# Design review: a minibinder against a bacterial acetyltransferase

Target, a bacterial acetyltransferase or one domain of it: MQLKNPVMKKTEKQKMLAGELYLADDPELVEDSKRASRLLGTYNSTTIEQQEQRQEILRELFGKIGKKATIVPPFHCDYGDNIYAGNKLYINYGCVILDCNIVHIGDNVLCGPCVQIYTAYHPTEPEIRLTGQELASPIKIGDNVWIGGNVVICPGVTIGNNTTIGAGSVVTKDIPENAIAAGNPCRIIRHLS

Starting binder, 63 residues: MEVEDLFKGQFSKEEAKMYLLDSGFKEAKRETGETFEEFKKRILKDDPEAESIIKKYMPEYYE

Predicted starting complex, target first:
């Protein structure tokens, strides 16, 4: 822990995780990305018969992954280390997690195919974007959430427990627990009783 | 930087600290081969309050 370090020069990784402007081409971040890329290349080459190898790679790749996870290849993420998932995660094929900040996923989460979870974004001011700098905000997904296929979850979003997100939605704001929400932008359709 | 200032309040103070500790351990393990016990001793020297977080959120490292 580097709190109260009298020399207060943050690394690019520290800036990334702090939600500050950072440069992804920093050598440390490039090496972290290469580690993830190698693991994913092997993972995405496995067949349905190679379940033990899939589980071993997921445990190495993810910051945390609970028991009984199923992730159907192909799967892609930036680092893996920033993804913390609970038990009984199910991710269908074609999903992408840009984990440039923490992605927390609770227990019993179901993701349909081609779900996109984006912690990363570029500044909207062109002058700042031209510097190559990026930003990343965490994403928190609670327990027992069902995310329909082709959903995009934007940076900084929290989705509460027991919530359903309809297929094809773009989630730009927090969705409370016990809700059914859908659309672009995603809106609450009703609350579970 | 204080722990509670990280992650824009999306996580509890304890969760945020757990994420920082886990990230630090994985980095140390990969760079130097540091065991979790060595990492824990090093961290607790400077931050003894981390022990409760480790016991609560990181029990898999004790086995």
């Amino acid at each position: 822990m580097q709190l109260k370090n009298p020399v207060m020069k943050k690394t690019e990784k520290q800036k990334m995780l702090a939600g500050e402007l950072y440069l992804a081409d920093d050598p440390e971040l490039v090496e972290d990305s290469k580690r993830a890329s190698r693991l994913l290349g092997t993972y995405n080459s496995t067949t349905i018969e190679q379940q033990e190898q899939r589980q071993e790679i997921l445990r190495e790749l993810f910051g945390k992954i609970g028991k009984k996870a199923t992730i159907v290849p192909p799967f892609h993420c930036d680092y893996g280390d920033n993804i913390y998932a609970g038990n009984k995660l199910y991710i269908n094929y074609g999903c992408v997690i840009l984990d440039c900040n923490i992605v927390h996923i609770g227990d019993n989460v179901l993701c349909g195919p081609c779900v996109q979870i984006y912690t990363a974004y570029h500044p909207t001011e062109p002058e700042i974007r031209l510097t190559g700098q990026e930003l990343a905000s965490p994403i928190k997904i609670g327990d027992n959430v069902w995310i329909g296929g082709n959903v995009v979850i934007c940076p900084g979003v929290t989705i509460g427990n027991n919530t359903t997100i309809g297929a094809g939605s773009v989630v730009t704001k927090d969705i409370p627990e016990n809700a059914i929400a859908a659309g672009n932008p995603c809106r609450i359709i009703r609350h579970l009783s | 930087m204080e722990v509670e200032d990280l992650f824009k309040g999306q996580f509890s103070k304890e969760e945020a600290k757990m994420y920082l500790l886990d990230s630090g351990f994985k980095e140390a393990k990969r760079e130097t081969g540091e065991t979790f016990e060595e990492f824990k001793k090093r961290i607790l020297k400077d931050d003894p309050e981390a022990e409760s977080i480790i016991k609560k959120y990181m029990p898999e490292y004790y086995e």

The site combined strand, loop and helix. The binder's N-terminal loop lay against target A18, I102, H104, K140 and the loops bearing P138 and G156. Its first helix crossed target Y84 and G63 and reached the charged residues R35 and D81. Every complex described here was modelled, and every outcome is a prediction from those models rather than a measurement.

## The surface around target I102 and Y84

F11L scored below the starting design. Binder F11, in the N-terminal loop, had rested against target I102, H104, P138 and K140, whereas the mutant could not be placed reliably. Leucine is also hydrophobic but lacks a broad, flat face, so it probably covered this surface less well.

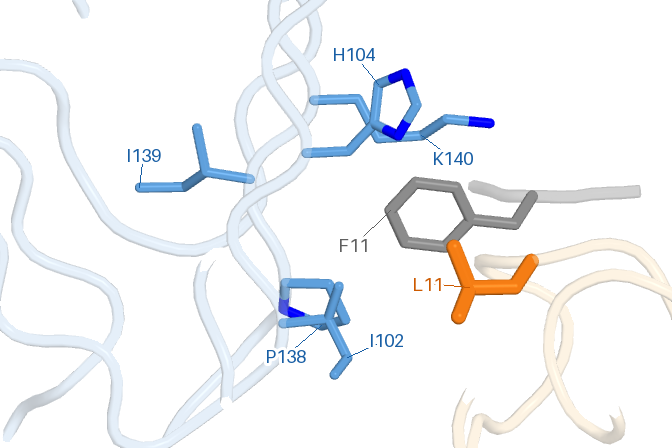
F11L is shown with target I102, H104, P138 and K140, with the old side chain in gray, the new one in orange and target residues in blue. These views use one predicted model apiece and draw its polar contacts as dashes; the discussion ignores those that don't recur across predictions.

D22N was predicted to boost binding and became the running best. In the first helix, binder D22 had leaned on target Y84 and hydrogen-bonded to it. N22 did both and added a hydrogen bond to the target G63 backbone. Unlike aspartate, asparagine can donate to a backbone carbonyl, a likely source of the gain. Nearby, binder K26 moved from target G63 to the F62 backbone and D81.

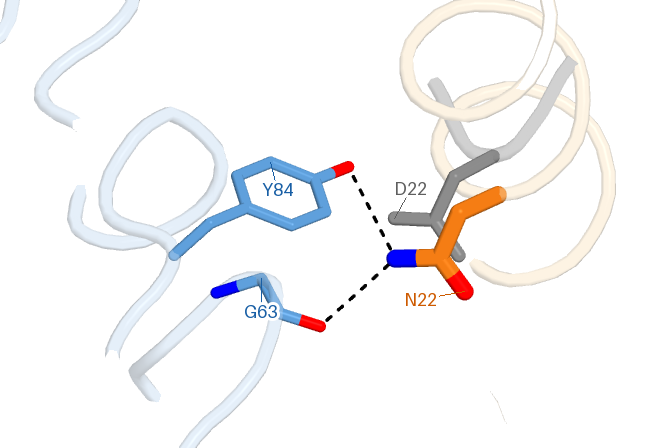
D22N is shown with target G63 and Y84.

M18F+Y19A scored far below the running best. Both helix positions had touched target Y84, and binder Y19 had also met I102 and hydrogen-bonded to H104. No dependable binding mode emerged for the mutant. Alanine removes a whole ring, which could explain the loss, but the pair did not separate the mutations.

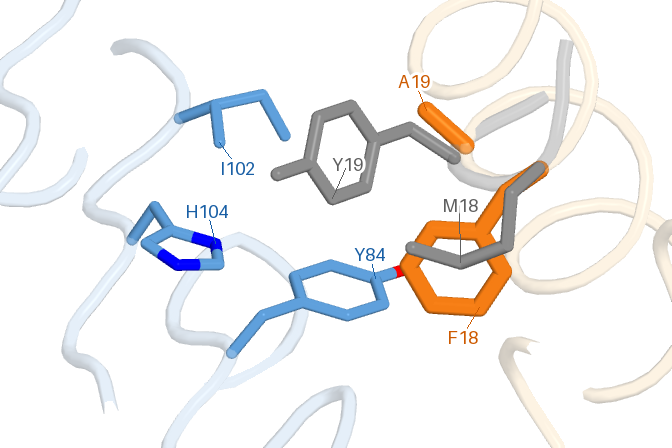
M18F+Y19A, laid onto the earlier design's pose, is shown with target Y84, I102 and H104.

## The target loops at P138 and G63

With Q10F the modelled interaction got stronger, and the mutation was kept. Binder Q10, in the N-terminal loop, had hydrogen-bonded to target T158 and the backbone of P138, G156 and V157. F10 gave up those bonds and lay against target P138, I139, K140 and G156. Burying proline and glycine under a ring apparently mattered more than polar bonds that water could replace.

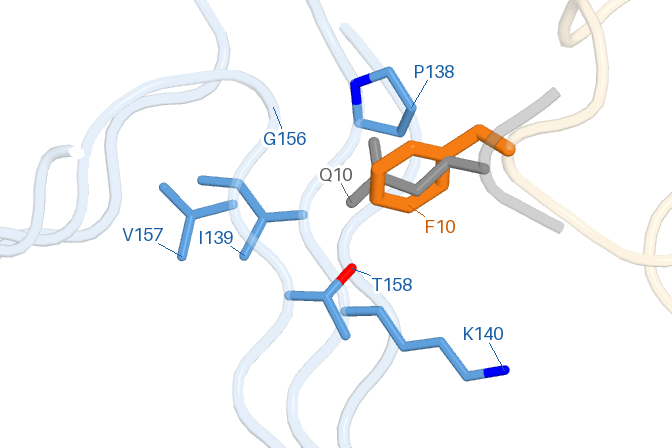
Q10F is shown with target P138, I139, K140, G156, V157 and T158.

The calculation favored K26R, which joined the running best. From the first helix, binder K26 had bonded to the backbone of target R59, E60 and F62. R26 bonded to the E60 and F62 backbone, lay over G63 and formed a salt bridge with target D81. Arginine's wide guanidinium group can serve carbonyls and a carboxylate at once, which seemed to outweigh its closeness to the positive target R35.

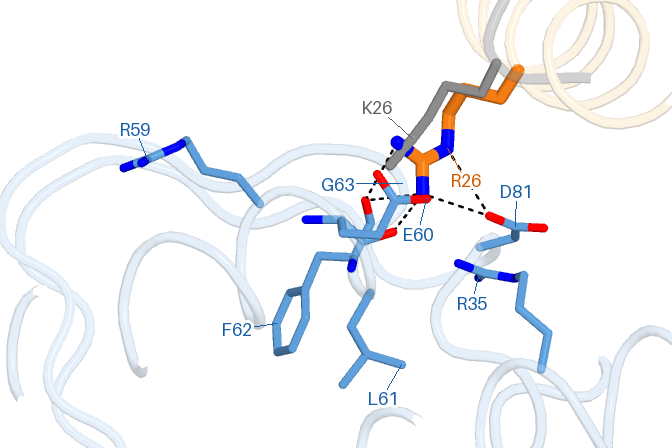
K26R is shown with target R35, R59, E60, F62, G63 and D81.

## Target L17 and the area around Y84

L6Y+M18F scored above the running best, and both mutations were carried forward. In the N-terminal loop, binder L6 had touched target L17 and A18, while Y6 touched L17. Binder F18 took over the methionine's contact with target Y84. Binder F7 also settled against target L17 and formed a backbone-to-backbone hydrogen bond with it. Neither mutation could be credited alone, but the result pointed to Y19A as the likelier cause of the loss in M18F+Y19A.

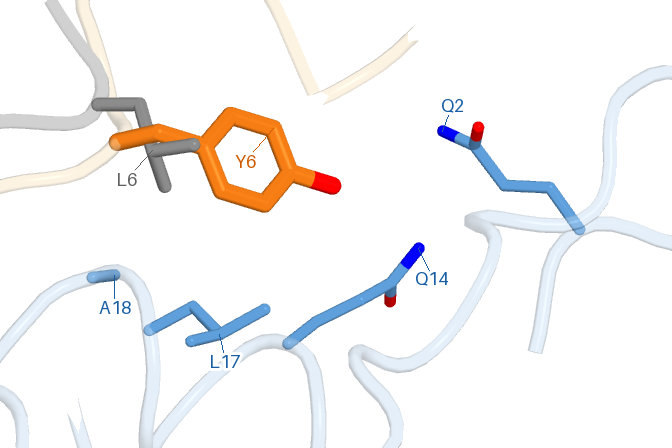
L6Y is shown with target Q14, L17 and A18.

Y19F+M58R was predicted to boost binding and became the new running best. Binder F19 lost the tyrosine's hydrogen bond to target H104 but lay against H104, Y84 and I102, keeping a backbone bond to Y84. In the C-terminal loop, binder M58 had made no lasting contact, whereas R58 bonded to the target G63 backbone and ran alongside K64. The hydroxyl at position 19 therefore looked dispensable, although either mutation could have supplied the gain.

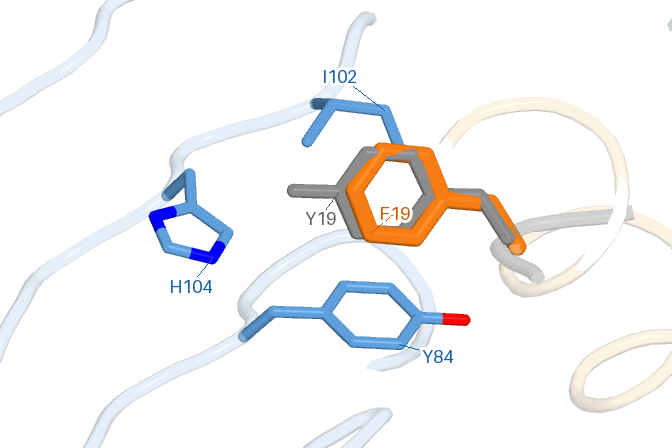
Y19F is shown with target Y84, I102 and H104.

The modelled interaction got weaker with Y6M+F7S, and the pair was dropped. Binder Y6 had by then covered target Q14 and L17, but M6 only grazed L17. Binder S7 kept none of the phenylalanine's contacts with target L17 and I102, including the backbone bond. Losing both rings probably loosened the loop, and a new salt bridge from binder D5 to target K10 did not compensate.

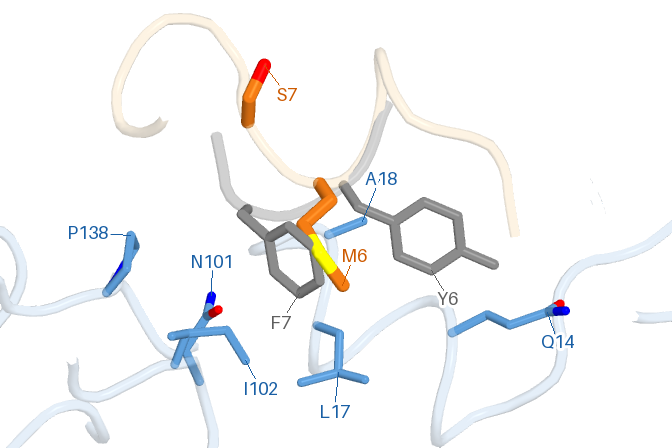
Y6M+F7S is shown with target Q14, L17, A18, I102 and P138.

## The polar stretch from target Y84 to D81

N22L was strongly disfavored by the calculation. Binder N22 had linked target Y84 and the G63 backbone through hydrogen bonds, and the leucine mutant had no convincing placement. Leucine is similar in size but its side chain can form neither bond. Together with D22N, this suggested that the position needed a polar group, preferably a donor.

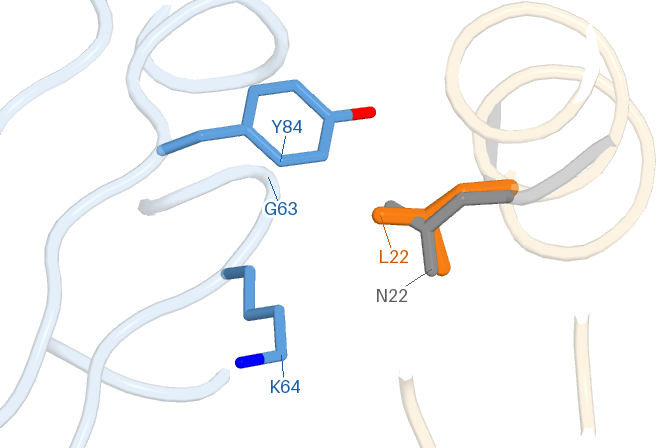
N22L, laid onto the earlier design's pose, is shown with target G63, K64 and Y84.

R30N scored far below the running best. Further along the helix, binder R30 had lain against target R35, despite their like charges, and formed a salt bridge with D81. N30 still touched R35 but lost the bridge, and binder R26 lost its bond to the target R59 backbone. Pairing with D81 was evidently worth more than relief from the repulsion.

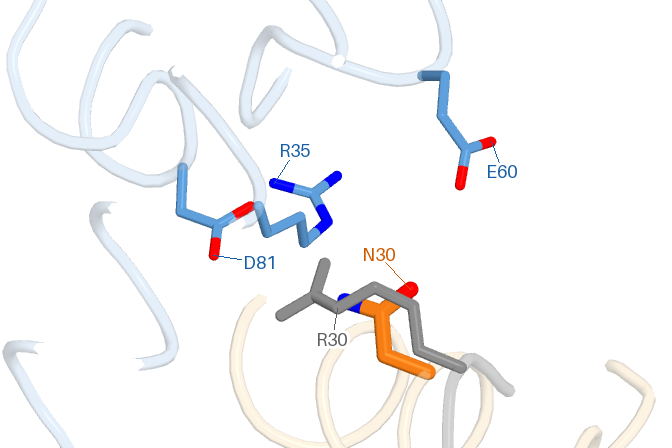
R30N is shown with target R35, E60 and D81.

M1E+F19D was predicted to diminish binding sharply. The binder's terminal M1 had touched target K10 and Q14, and F19 had covered target Y84, I102 and H104. The model could not settle on a position for the mutant. Burying a carboxylate against that largely nonpolar patch would be costly, making F19D the likelier cause, though M1E was not tested separately.

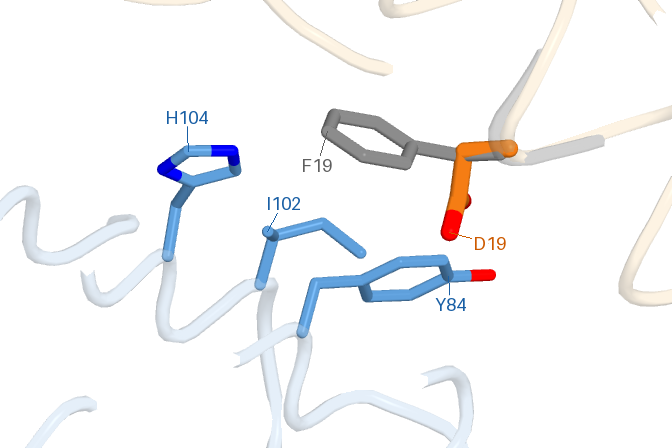
F19D, laid onto the earlier design's pose, is shown with target Y84, I102 and H104.

With R30V the modelled interaction got much weaker. The arginine's contacts with target R35 and D81 gave way to an uncertain complex. Valine is short, uncharged and only modestly suited to helices. Like asparagine, it cannot form a salt bridge with D81, the simplest explanation for both results.

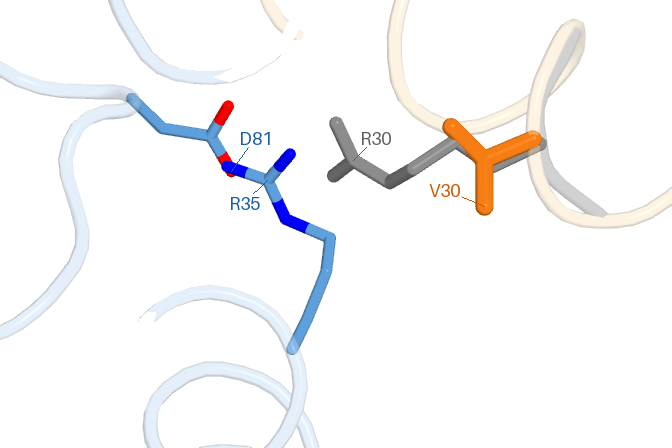
R30V, laid onto the earlier design's pose, is shown with target R35 and D81.

## The binder's N-terminal loop

Y6G scored far below the running best. Binder G6 made no persistent contact where tyrosine had covered target Q14 and L17. The effect spread: binder M1 left target K10 and Q14, and binder F7 lost its backbone bond to L17. Glycine removes the side chain and adds flexibility, so Y6 probably helped hold the whole segment in place.

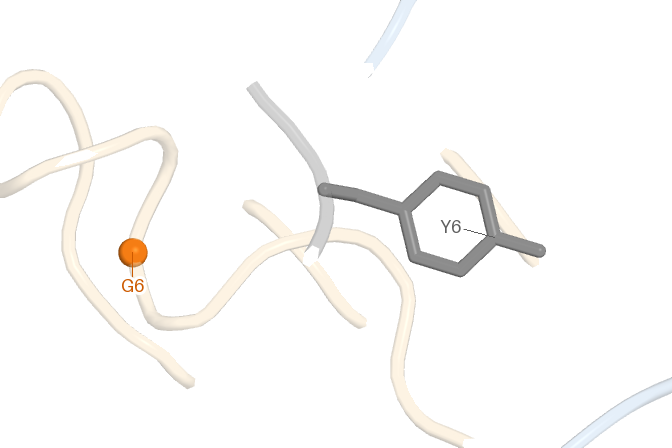
Y6G is shown with the old binder laid onto the new pose and no target residue near enough to draw.

The calculation disfavored F7Q. Binder F7 had spanned target L17 and I102, whereas Q7 touched P138 and lacked the backbone bond to L17. Binder Y6 shifted from target L17 to I102. Like serine, glutamine appeared to be a poor match for these aliphatic side chains, and here the loss could be assigned to position 7 alone.

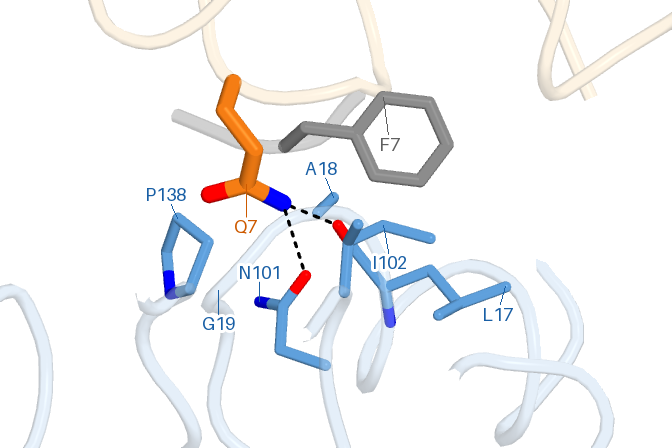
F7Q is shown with target L17, A18, I102 and P138.

Y6F+R58Y was predicted to diminish binding greatly. Binder F6 kept the tyrosine's contacts with target Q14 and L17. Binder Y58 lost the arginine's hydrogen bond to the target G63 backbone and only brushed K64. That implicated R58Y, but binder F7 also lost its side-chain contact with target L17, so a role for Y6F could not be excluded.

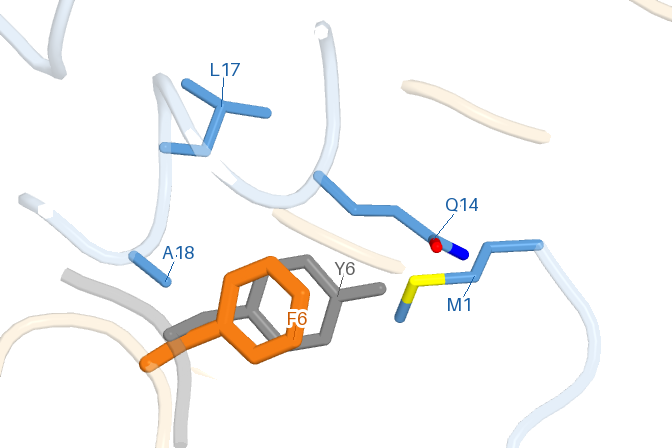
Y6F is shown with target Q14, L17 and A18.

F11L, now made in the running best, scored far below it. Binder L11 touched target Y84 and I102 instead of spanning I102, H104, P138 and K140. The binder shifted on the target, and its F7 came away from target L17. Leucine had lost in both backgrounds, suggesting that the ring at position 11 helped set the binder's position.

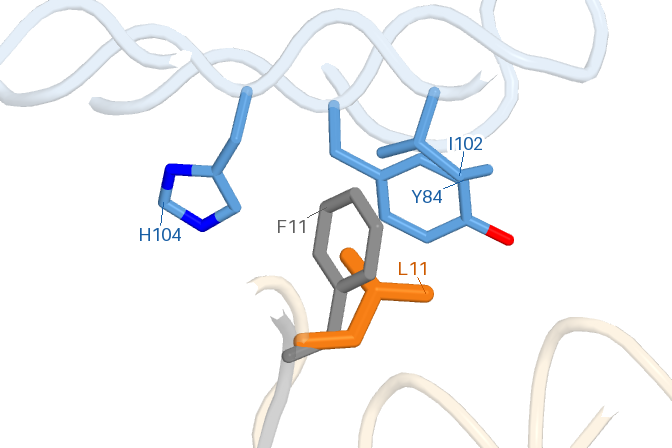
F11L, with the old binder laid onto the new pose, is shown with target Y84, I102 and H104.

## What the target wants

The best design overall carried L6Y+Q10F+M18F+Y19F+D22N+K26R+M58R. It scored far above the start, with a confidently predicted interface.

Final sequence: MEVEDYFKGFFSKEEAKFFLLNSGFREAKRETGETFEEFKKRILKDDPEAESIIKKYRPEYYE

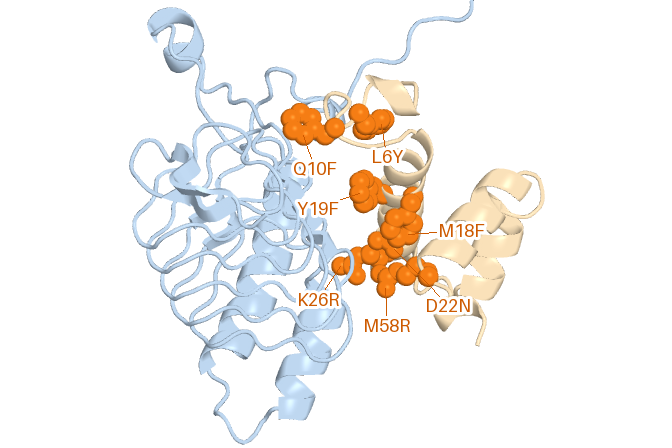
The whole final complex is shown with the target in pale blue, the binder in pale orange and the side chains that differ from the start as orange spheres.

The predictions favored aromatic cover over the target's nonpolar surfaces. Binder Y6 and F7 covered target L17, F10 covered P138 and G156, and F11 and F19 shared I102 and H104. Binder F18 and F19 met target Y84, although their individual contributions were never isolated.

Around the target's exposed R59 to G63 backbone, the predictions favored hydrogen-bond donors: asparagine at binder position 22, arginine at 26 and, less certainly, arginine at 58. Binder R26 and R30 both paired with target D81, and keeping R30 was favored despite the nearby target R35.

The calculations argued against glycine at binder position 6, polar side chains at 7, leucine at 11 or 22, and short neutral residues at 30. On the evidence of paired mutations only, they also argued against alanine or aspartate at 19 and tyrosine at 58.